A histidine sits in a loop of this target, just past a helix bearing three consecutive tyrosines and just before a strand that carries a lysine. The target is a KTSC domain-containing protein from Bacteroidota, possibly one domain of it, and the binder is an antibody Fv. None of these binders has been made or assayed, so every structure and every effect on binding is a prediction.

Target sequence: MQRIPLSSSRLASAGYDPATKTMEVEMHEGVIQYFDVPEEEFRKFLNAPSQGKHFYYYIEHNYECRKLEMA

Starting binder: VH: QVQLVESGPALVKPTQTLTLTCSFSGFSLDDVLIKLSWIRQPPGKALEWLALINYNDRKLYSSSLKTRLTISKDTSKSQVVLTMTNMDPVDTATYYCARLTLDEEHMVGKTDLWGRGTLVTVSS VL: QPVLTQPPSASGTPGQRVTISCSGSSSNIGFTSVSWYQQVPGTAPKLLIYGNNLRASGVPDRFSGSKSATSASLAISGLQSEDEADYYCAASDLSTSPNFVFGGGTKLTVL

Structure prediction before any mutation:
């Protein structure tokens, strides 16, 4: 999945795959995939005044997720 | 004034469905900063997280128990309900309702309010 | 079996400093923040530390938390008899789906 850079101090980049409804966010500690995320939710996130606050309020602990493991 | 109270205690038989109600006061679940969780503790054993419900009705469940759990809320009644199917004697535990609050200053969550707990005994 | 590993017991004498360890993985402590709970037998857990090192309201500053890599530590300085309790660490675990996980608990005895 391709991710676009963000200006957030917490989130380095984010991306979305509408075919799988999967959102990815990159942080200092690694990359998390969030599942069953509506495309409208990702668009709101990208357009939010603060992507970090939007993520904290509306994404984190709202959707099932997994940390990506690099093999 | 701010409190959580679990229903019960309860005695259920194996295979029956447990329904627990958490009644809360002094805060609202329509607040994006507030989430409500269920956590259990078998006698003499460690804490185990079960489920969480968000203000917008989004839910998370323990992966090992997901097929047996349902969490729901009724904000107008100030209640959150946990249903657990197919109860077994190993599910005997104290069940806690707990509040997760998001600390905006530090952008981190804290489980800062716990109910007194309610004993659920599963016995034939 | 708890995902987070704690020693089953710890002890100290009044006035001493005690540490309780919590060992996890890159999918929990290494990625997410750690909380610590105190539980006096017969009572509900009480939050001591959240966000790795932040004290909950009303918690004395002799309680402190820290985290390094995939491990966390609770330190209690100036040990007092009322500190005799069970202590649990907790974190989110992101390995297959989000879970909140607890350590197995440490029974602290004040000698």
């Amino acid at each position: 999945m391709q991710r676009i850079p963000l200006s957030s101090s917490r989130l380095a980049s984010a991306g979305y795959d509408p075919a799988t409804k999967t959102m990815e966010v990159e942080m200092h500690e690694g990359v998390i995939q969030y599942f069953d995320v509506p495309e409208e939710e990702f668009r709101k996130f990208l357009n939010a005044p603060s992507q970090g606050k939007h993520f904290y309020y509306y994404i984190e602990h709202n959707y099932e997720c997994r940390k990506l493991e690099m093999a | 004034q701010v409190q959580l109270v679990e229903s019960g205690p309860a005695l259920v038989k194996p295979t029956q469905t447990l329904t627990l109600t958490c009644s809360f006061s002094g805060f609202s679940l329509d607040d994006v900063l507030i989430k409500l969780s269920w956590i259990r503790q078998p006698p003499g054993k460690a804490l185990e997280w079960l489920a969480l419900i968000n203000y917008n009705d989004r839910k998370l469940y323990s992966s090992s128990l997901k097929t047996r759990l349902t969490i729901s809320k009724d904000t107008s009644k100030s209640q959150v309900v946990l249903t657990m199917t197919n109860m077994d004697p190993v599910d005997t535990a104290t069940y806690y309702c707990a509040r997760l609050t998001l600390d905006e200053e530090h952008m981190v969550g804290k489980t800062d309010l716990w109910g007194r707990g309610t004993l659920v005994t599963v016995s034939s | 079996q708890p995902v987070l590993t704690q020693p089953p017991s710890a002890s100290g004498t009044p006035g001493q400093r005690v540490t309780i360890s919590c060992s996890g993985s890159s999918s929990n402590i290494g990625f997410t923040s750690v909380s610590w709970y105190q539980q006096v037998p017969g009572t509900a857990p009480k939050l001591l530390i959240y966000g790795n090192n932040l004290r909950a309201s009303g918690v004395p500053d002799r309680f402190s938390g820290s985290k390094s890599a995939t491990s966390a530590s609770l330190a209690i300085s100036g040990l007092q008899s009322e500190d005799e309790a069970d202590y649990y660490c907790a974190a989110s675990d992101l390995s297959t789906s989000p879970n909140f996980v607890f350590g197995g608990g440490t029974k602290l005895t004040v000698l």

Numbering runs sequentially along each chain rather than following an antibody scheme. Binder residues are labelled heavy or light, and all others belong to the target. Each step is compared with the baseline, the best design up to that point.

## Step 1: Light 31

Light Phe31, in CDR-L1, rests against Met27, Glu29, Gly30, Ile32 and Lys67. What does tryptophan in place of light Phe31 do?

Predicted affinity is about the same, and the baseline stays. The indole keeps those contacts and adds Val31, while heavy Lys35 loses touch with His61. This patch seems to accept either ring.

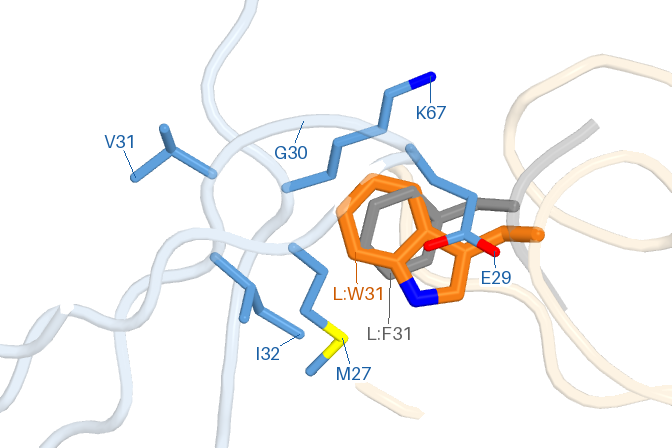
Tryptophan in place of light Phe31 beside target Met27, Val31, Ile32 and Lys67, with the old side chain gray, the new one orange and the target's residues blue. These views use one predicted model apiece and draw its polar contacts as dashes; a bond that most other predictions lack is treated as absent in the text.

## Step 2: Heavy 35, 55 and 60

Heavy Lys35 touches His61, heavy Tyr55 touches Tyr58, and heavy Leu60 lies against His61, Tyr63 and Glu64. What follows from proline in place of heavy Lys35, isoleucine in place of heavy Tyr55 and phenylalanine in place of heavy Leu60?

The trio scores far below the baseline, with no reliable binding arrangement. Proline may disturb the backbone, but blame cannot be assigned to one swap.

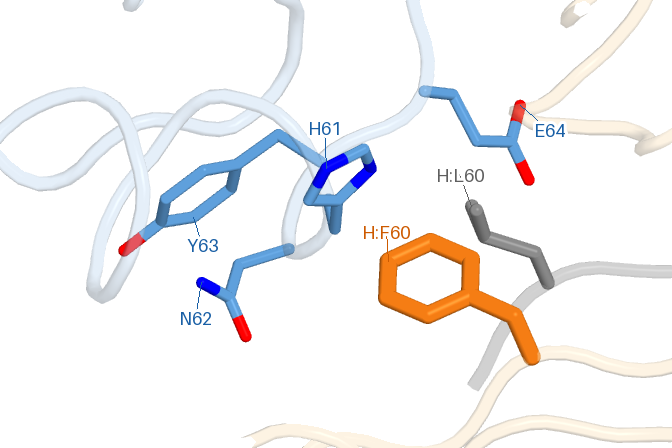
Phenylalanine in place of heavy Leu60, with target His61, Asn62, Tyr63 and Glu64.

## Step 3: Heavy 60

How does tryptophan in place of heavy Leu60 fare alone, given that this CDR-H2 leucine meets His61, Tyr63 and Glu64?

It is expected to hurt badly. Tryptophan touches Asn62 and Tyr63, heavy Asn54 trades its hydrogen bond to the His61 backbone for one to Asn62, and heavy Tyr55 leaves Tyr58. The large ring probably fits poorly and shifts its neighbours.

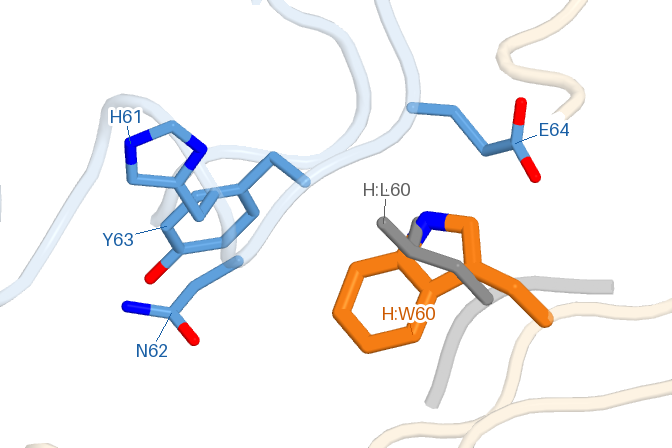
Tryptophan in place of heavy Leu60, with target residues His61 through Glu64.

## Step 4: Heavy 104 and 107, light 100

In CDR-H3, heavy Glu104 hydrogen-bonds to Tyr57 and heavy Met107 lies on Lys53 and Tyr56, while light Phe100 meets His61. What comes of tryptophan in place of heavy Glu104, tyrosine in place of heavy Met107 and serine in place of light Phe100?

The combination is computed to be very unfavorable, and its placement is uncertain. Two rigid rings may crowd the helix while serine leaves a gap by His61, though neither idea is tested separately.

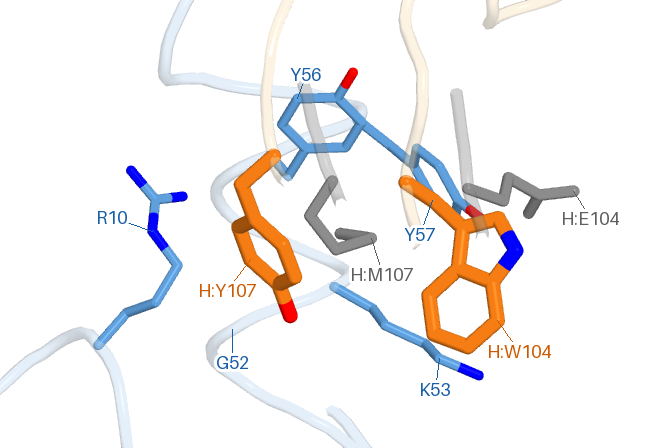
Tryptophan in place of heavy Glu104 and tyrosine in place of heavy Met107, near target Lys53, Tyr56 and Tyr57.

## Step 5: Light 94

Light Leu94, in CDR-L3, touches Ile32 and Lys67 and forms a backbone-to-backbone hydrogen bond with Lys67. What about tyrosine in place of light Leu94?

It scores roughly level with the baseline and is not kept. Tyrosine preserves all of this and also reaches Cys65. There appears to be room for a ring, but little reward.

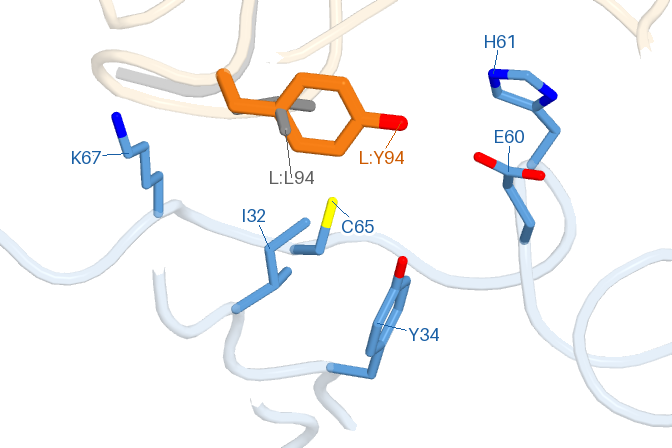
Tyrosine in place of light Leu94, with target Ile32, Cys65 and Lys67.

## Step 6: Heavy 35 and 60, light 95

Heavy Lys35 and heavy Leu60 both touch His61, and light Ser95 only grazes Arg66. What happens with serine in place of heavy Lys35, tyrosine in place of heavy Leu60 and leucine in place of light Ser95?

Predicted affinity decreases sharply, and no dependable complex emerges. A ring at heavy 60 is a suspect after step 3, but the other swaps may contribute.

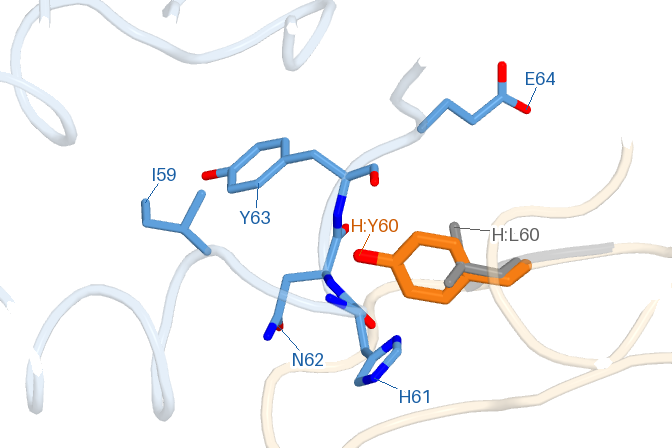
Tyrosine in place of heavy Leu60, laid onto the earlier design's pose near target His61, Tyr63 and Glu64.

## Step 7: Heavy 33, light 26 and 97

Heavy Leu33 lies on Tyr57, light Ser26 has a backbone hydrogen bond with Lys67, and light Ser97 brushes Cys65. How do phenylalanine in place of heavy Leu33, arginine in place of light Ser26 and glutamate in place of light Ser97 fare?

Together they score far below the baseline, leaving the binder's position unresolved. Arginine near Lys67 and glutamate near Glu64 could each meet a like charge, but that is conjecture.

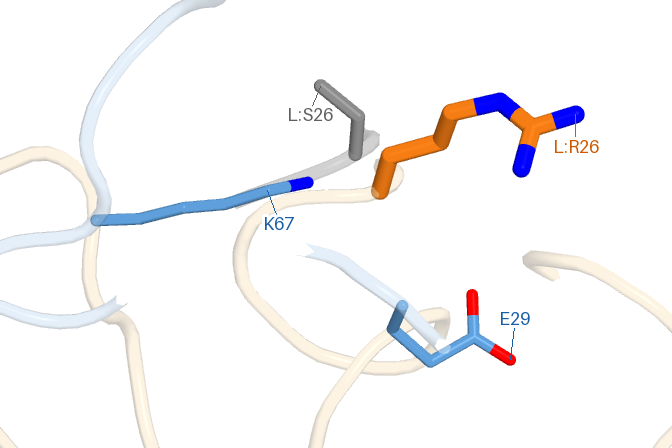
Arginine in place of light Ser26, with target Glu29 and Lys67.

## Step 8: Heavy 60

What does serine in place of heavy Leu60 do at the spot where leucine meets His61, Tyr63 and Glu64?

This swap is computed to be strongly unfavorable. Serine makes no lasting contact with the target, and heavy Arg58 loses its packing on Asn62. New hydrogen bonds elsewhere apparently cannot replace leucine's nonpolar bulk.

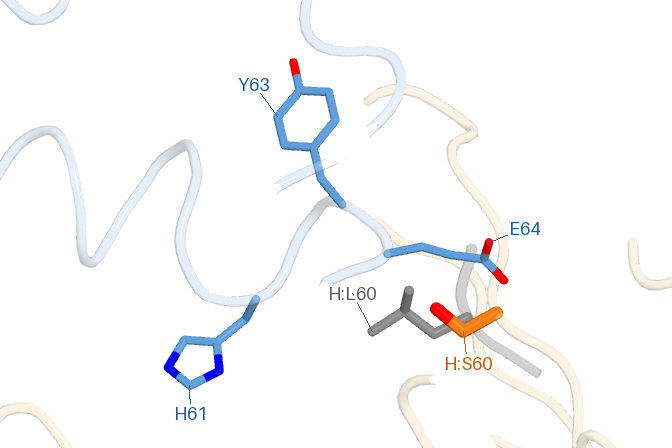
Serine in place of heavy Leu60, with target His61, Tyr63 and Glu64.

## Step 9: Light 97

Light Ser97, in CDR-L3, scarcely reaches Cys65. What is the effect of arginine in place of light Ser97?

Predicted affinity increases, and this becomes the baseline. Arginine extends to Phe35, perhaps helped by a positive charge that suits both an aromatic ring and the acidic surroundings. Heavy Leu102 picks up His61 as heavy Asn54, heavy Leu60 and light Phe100 release it, and heavy Asp103 gains a backbone hydrogen bond with Tyr56.

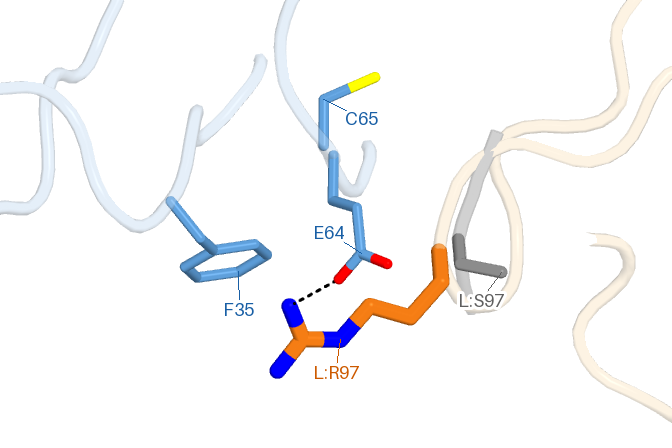
Arginine in place of light Ser97, with target Phe35, Glu64 and Cys65.

## Step 10: Heavy 60 and 102, light 98

Heavy Leu60 now touches Tyr63 and Glu64, heavy Leu102 touches Tyr56 and His61, and light Pro98 touches Glu64. What results from isoleucine in place of heavy Leu60, tyrosine in place of heavy Leu102 and serine in place of light Pro98?

The set is expected to hurt. Isoleucine keeps only Tyr63, tyrosine keeps only Tyr56, and serine exchanges packing on Glu64 for a backbone hydrogen bond with Cys65. The lost packing may outweigh the new polar contacts, with no single swap clearly responsible.

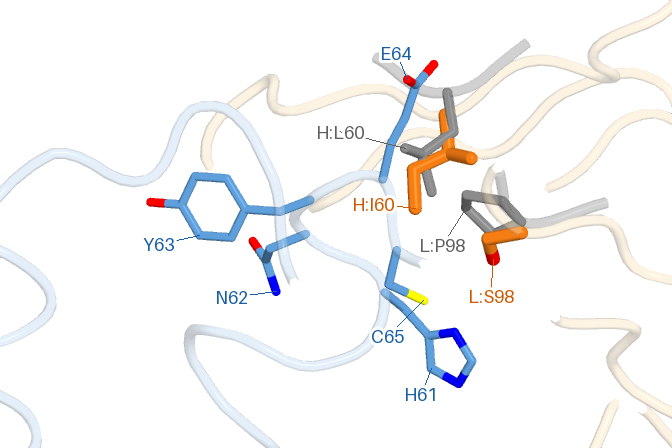
Isoleucine in place of heavy Leu60 and serine in place of light Pro98, with target Tyr63, Glu64 and Cys65.

## Step 11: Light 94

Light Leu94 still holds Ile32 and Lys67. How does aspartate in place of light Leu94 compare?

It scores far below the baseline. Aspartate loses both contacts and the backbone bond, ending up near Glu69. Light Arg97 also leaves Phe35 for a salt bridge with Glu60. Charge repulsion and the loss of a nonpolar surface, which leucine and tyrosine both offer, are the likely causes.

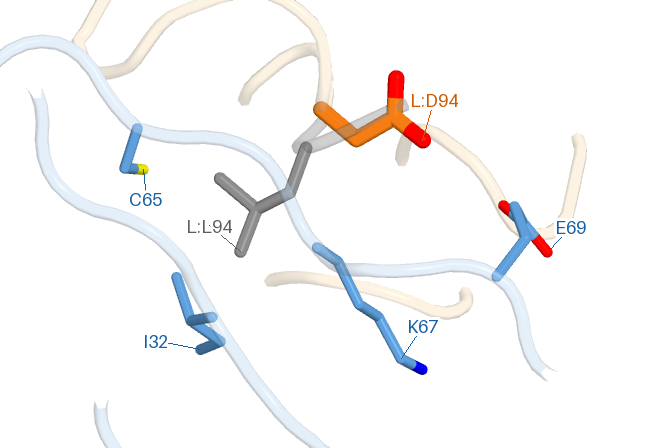
Aspartate in place of light Leu94, with target Ile32, Lys67 and Glu69.

## Step 12: Heavy 60 and 107, light 26

Heavy Leu60 lies on Tyr63 and Glu64, heavy Met107 lies on Lys53 and Tyr56, and light Ser26 bonds with Lys67. What about threonine in place of heavy Leu60, serine in place of heavy Met107 and tyrosine in place of light Ser26?

A large decrease in affinity is predicted, without a trustworthy model of the complex. Shortening two nonpolar side chains plausibly costs packing, although the tyrosine could also matter.

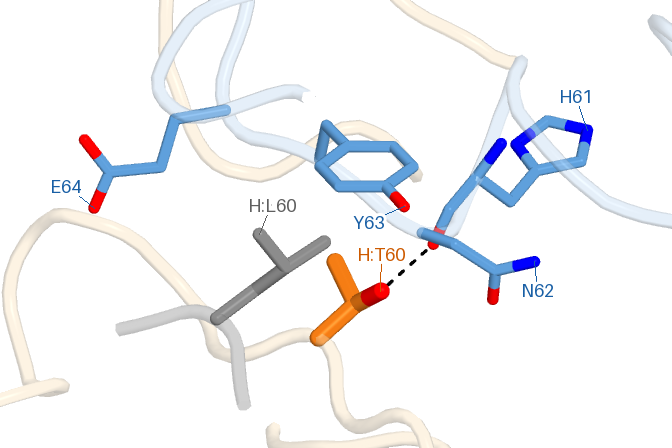
Threonine in place of heavy Leu60, with target His61, Tyr63 and Glu64.

## Step 13: Light 26, 94 and 97

Light Ser26 and light Leu94 both engage Lys67, and light Arg97 rests on Phe35. What comes of threonine in place of light Ser26, phenylalanine in place of light Leu94 and glutamate in place of light Arg97?

These swaps are expected to hurt greatly, and the binder finds no convincing position. Since light 94 tolerates tyrosine, the charge reversal at light 97 is a likelier suspect than the ring, but it is not isolated.

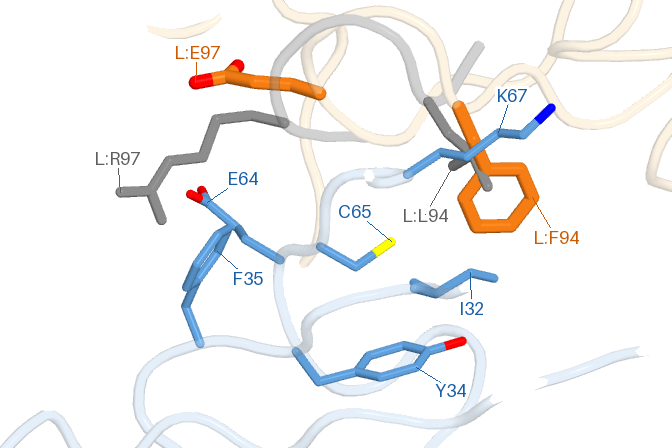
Phenylalanine in place of light Leu94 and glutamate in place of light Arg97, with target Ile32, Phe35, Glu64 and Lys67.

## Step 14: Heavy 100

Heavy Leu100, in CDR-H3, has no persistent contact with the target. What does phenylalanine in place of heavy Leu100 do?

The swap is computed to be favorable and joins the baseline. The ring reaches His61, and heavy Leu102 adds Tyr57 to its contacts. Phenylalanine probably fills space that leucine leaves open, giving the histidine a flat partner.

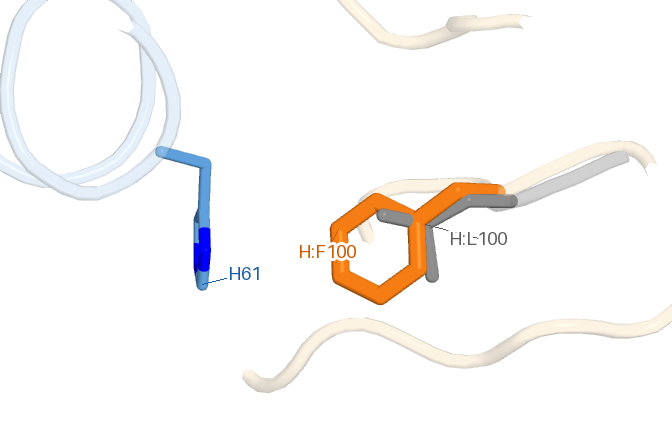
Phenylalanine in place of heavy Leu100, with target His61.

## Step 15: Heavy 102

Heavy Leu102 now spans Tyr56, Tyr57 and His61. What follows from tryptophan in place of heavy Leu102?

Predicted affinity decreases steeply. Tryptophan retains only Tyr56, and hydrogen bonds from heavy Lys35 to Asn62 and heavy Asp103 to Tyr56 disappear, though other residues regain His61. Like tyrosine in step 10, it seems too bulky to nestle between helix and histidine.

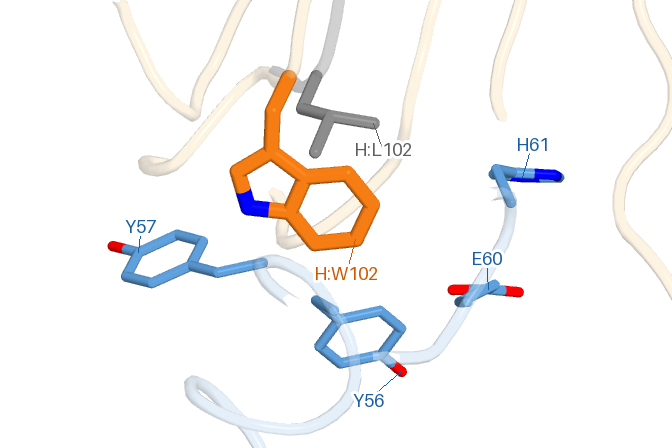
Tryptophan in place of heavy Leu102, with target Tyr56, Tyr57 and His61.

## Step 16: Heavy 54

Heavy Asn54, in CDR-H2, lies against Asn62. How does aspartate in place of heavy Asn54 fare?

Despite the similar shape, it scores far below the baseline. Aspartate hardly reaches Asn62, and heavy Arg58 loses its hydrogen bond to that residue's backbone. Exchanging an amide that can donate hydrogen bonds for a negative charge probably upsets this polar cluster.

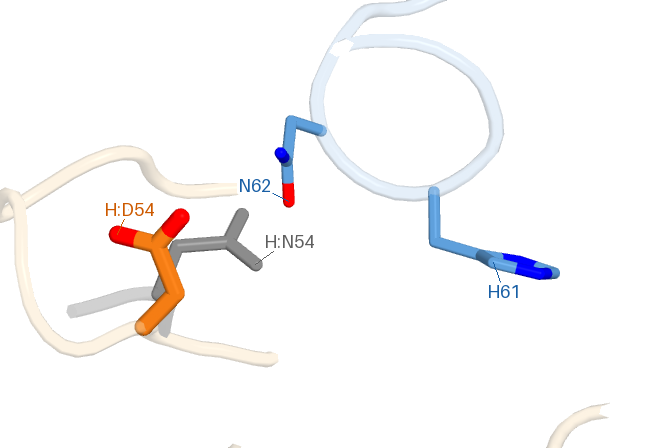
Aspartate in place of heavy Asn54, with target His61 and Asn62.

## Step 17: Heavy 60

With heavy Leu60 still on Tyr63 and Glu64, what is the effect of glycine in its place?

The result is computed to be highly unfavorable. Glycine holds nothing on the target, and heavy Leu102 slips off Tyr57. Taken with serine and tryptophan, this suggests a position that needs a nonpolar side chain of about leucine's size and shape.

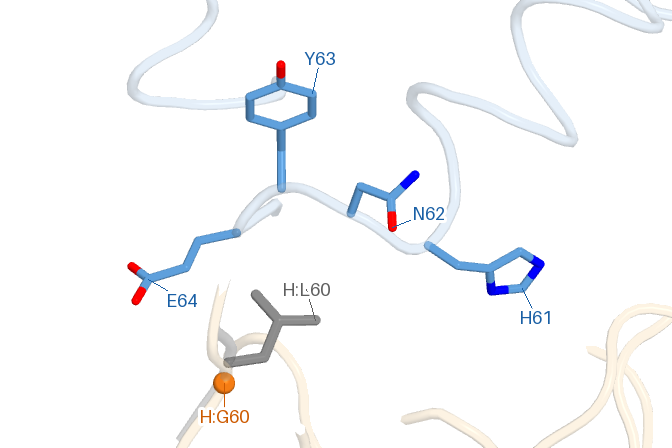
Glycine in place of heavy Leu60, with target Tyr63 and Glu64.

## Step 18: Heavy 35 and 56, light 31

Heavy Lys35 touches His61 and hydrogen-bonds to Asn62, heavy Asn56 has no stable target contact, and light Phe31 covers the patch from Met27 to Ile32, plus Lys67. What happens with arginine in place of heavy Lys35, aspartate in place of heavy Asn56 and tryptophan in place of light Phe31?

The combination is expected to help and is carried forward. Arginine hydrogen-bonds to both Asn62 and the Tyr57 backbone, tryptophan adds Val31, and aspartate stays off the target. Heavy Tyr55 gains a bond to Asn62, while heavy Arg58 loses one. Arginine's bridge is a plausible explanation, since tryptophan alone makes little difference in step 1, but the credit belongs to the set.

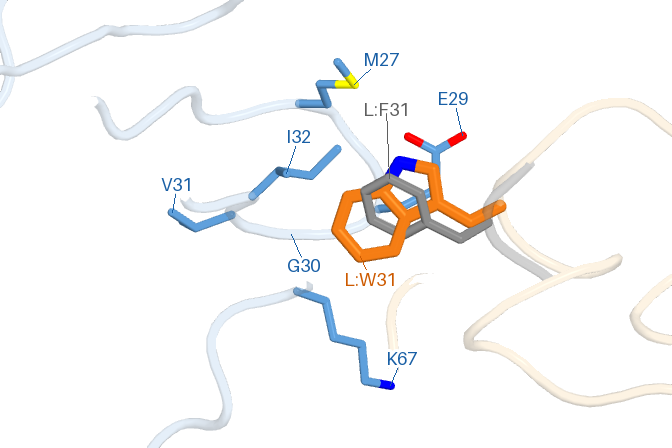
Tryptophan in place of light Phe31, with target Met27, Val31, Ile32 and Lys67.

## The resulting design

The best design comes from step 18 and carries heavy Arg35, Asp56 and Phe100 with light Trp31 and Arg97. It scores far above the starting binder, and its interface is predicted with confidence. Light Arg97 has no steady target contact in this model, so packing on Phe35 may not fully explain its benefit.

Final binder: VH: QVQLVESGPALVKPTQTLTLTCSFSGFSLDDVLIRLSWIRQPPGKALEWLALINYDDRKLYSSSLKTRLTISKDTSKSQVVLTMTNMDPVDTATYYCARFTLDEEHMVGKTDLWGRGTLVTVSS VL: QPVLTQPPSASGTPGQRVTISCSGSSSNIGWTSVSWYQQVPGTAPKLLIYGNNLRASGVPDRFSGSKSATSASLAISGLQSEDEADYYCAASDLSTRPNFVFGGGTKLTVL

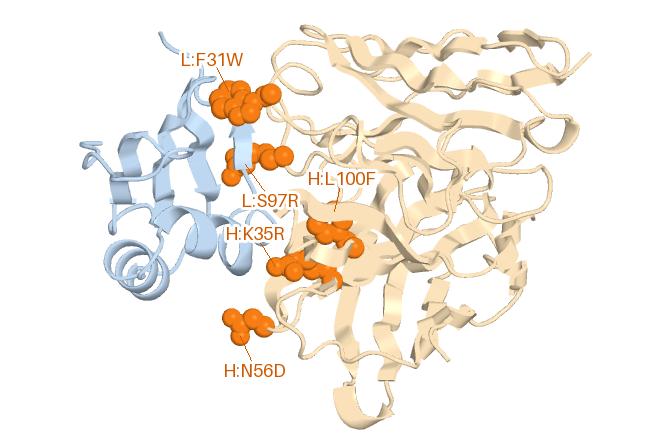
The whole final complex, with the target pale blue, the binder pale orange and the side chains that differ from the start as orange spheres.

## What this target wants

Around His61 and the tyrosine helix, the predictions favor closely fitted nonpolar side chains: phenylalanine at heavy 100 and leucine at heavy 102. Heavy Leu33, Glu104 and Met107 also engage the helix, though none is varied alone. Along the loop, they favor leucine at heavy 60 against Tyr63 and Glu64, and hydrogen-bonding partners for Asn62, supplied by heavy Arg35, Asn54 and Tyr55. Heavy Lys66, in the framework, keeps a salt bridge with Glu64.

Near Ile32 and Lys67 there is more freedom of size. Light 31 accepts phenylalanine or tryptophan, and light 94 accepts leucine or tyrosine with its backbone bond to Lys67 intact. At light 97, arginine is favored over serine.

The predictions argue against shrinking or enlarging heavy 60, putting a large ring at heavy 102, and placing aspartate at heavy 54 or light 94. Here, added bulk is expected to pay where it reaches unfilled space, and to cost where it displaces a side chain that already fits.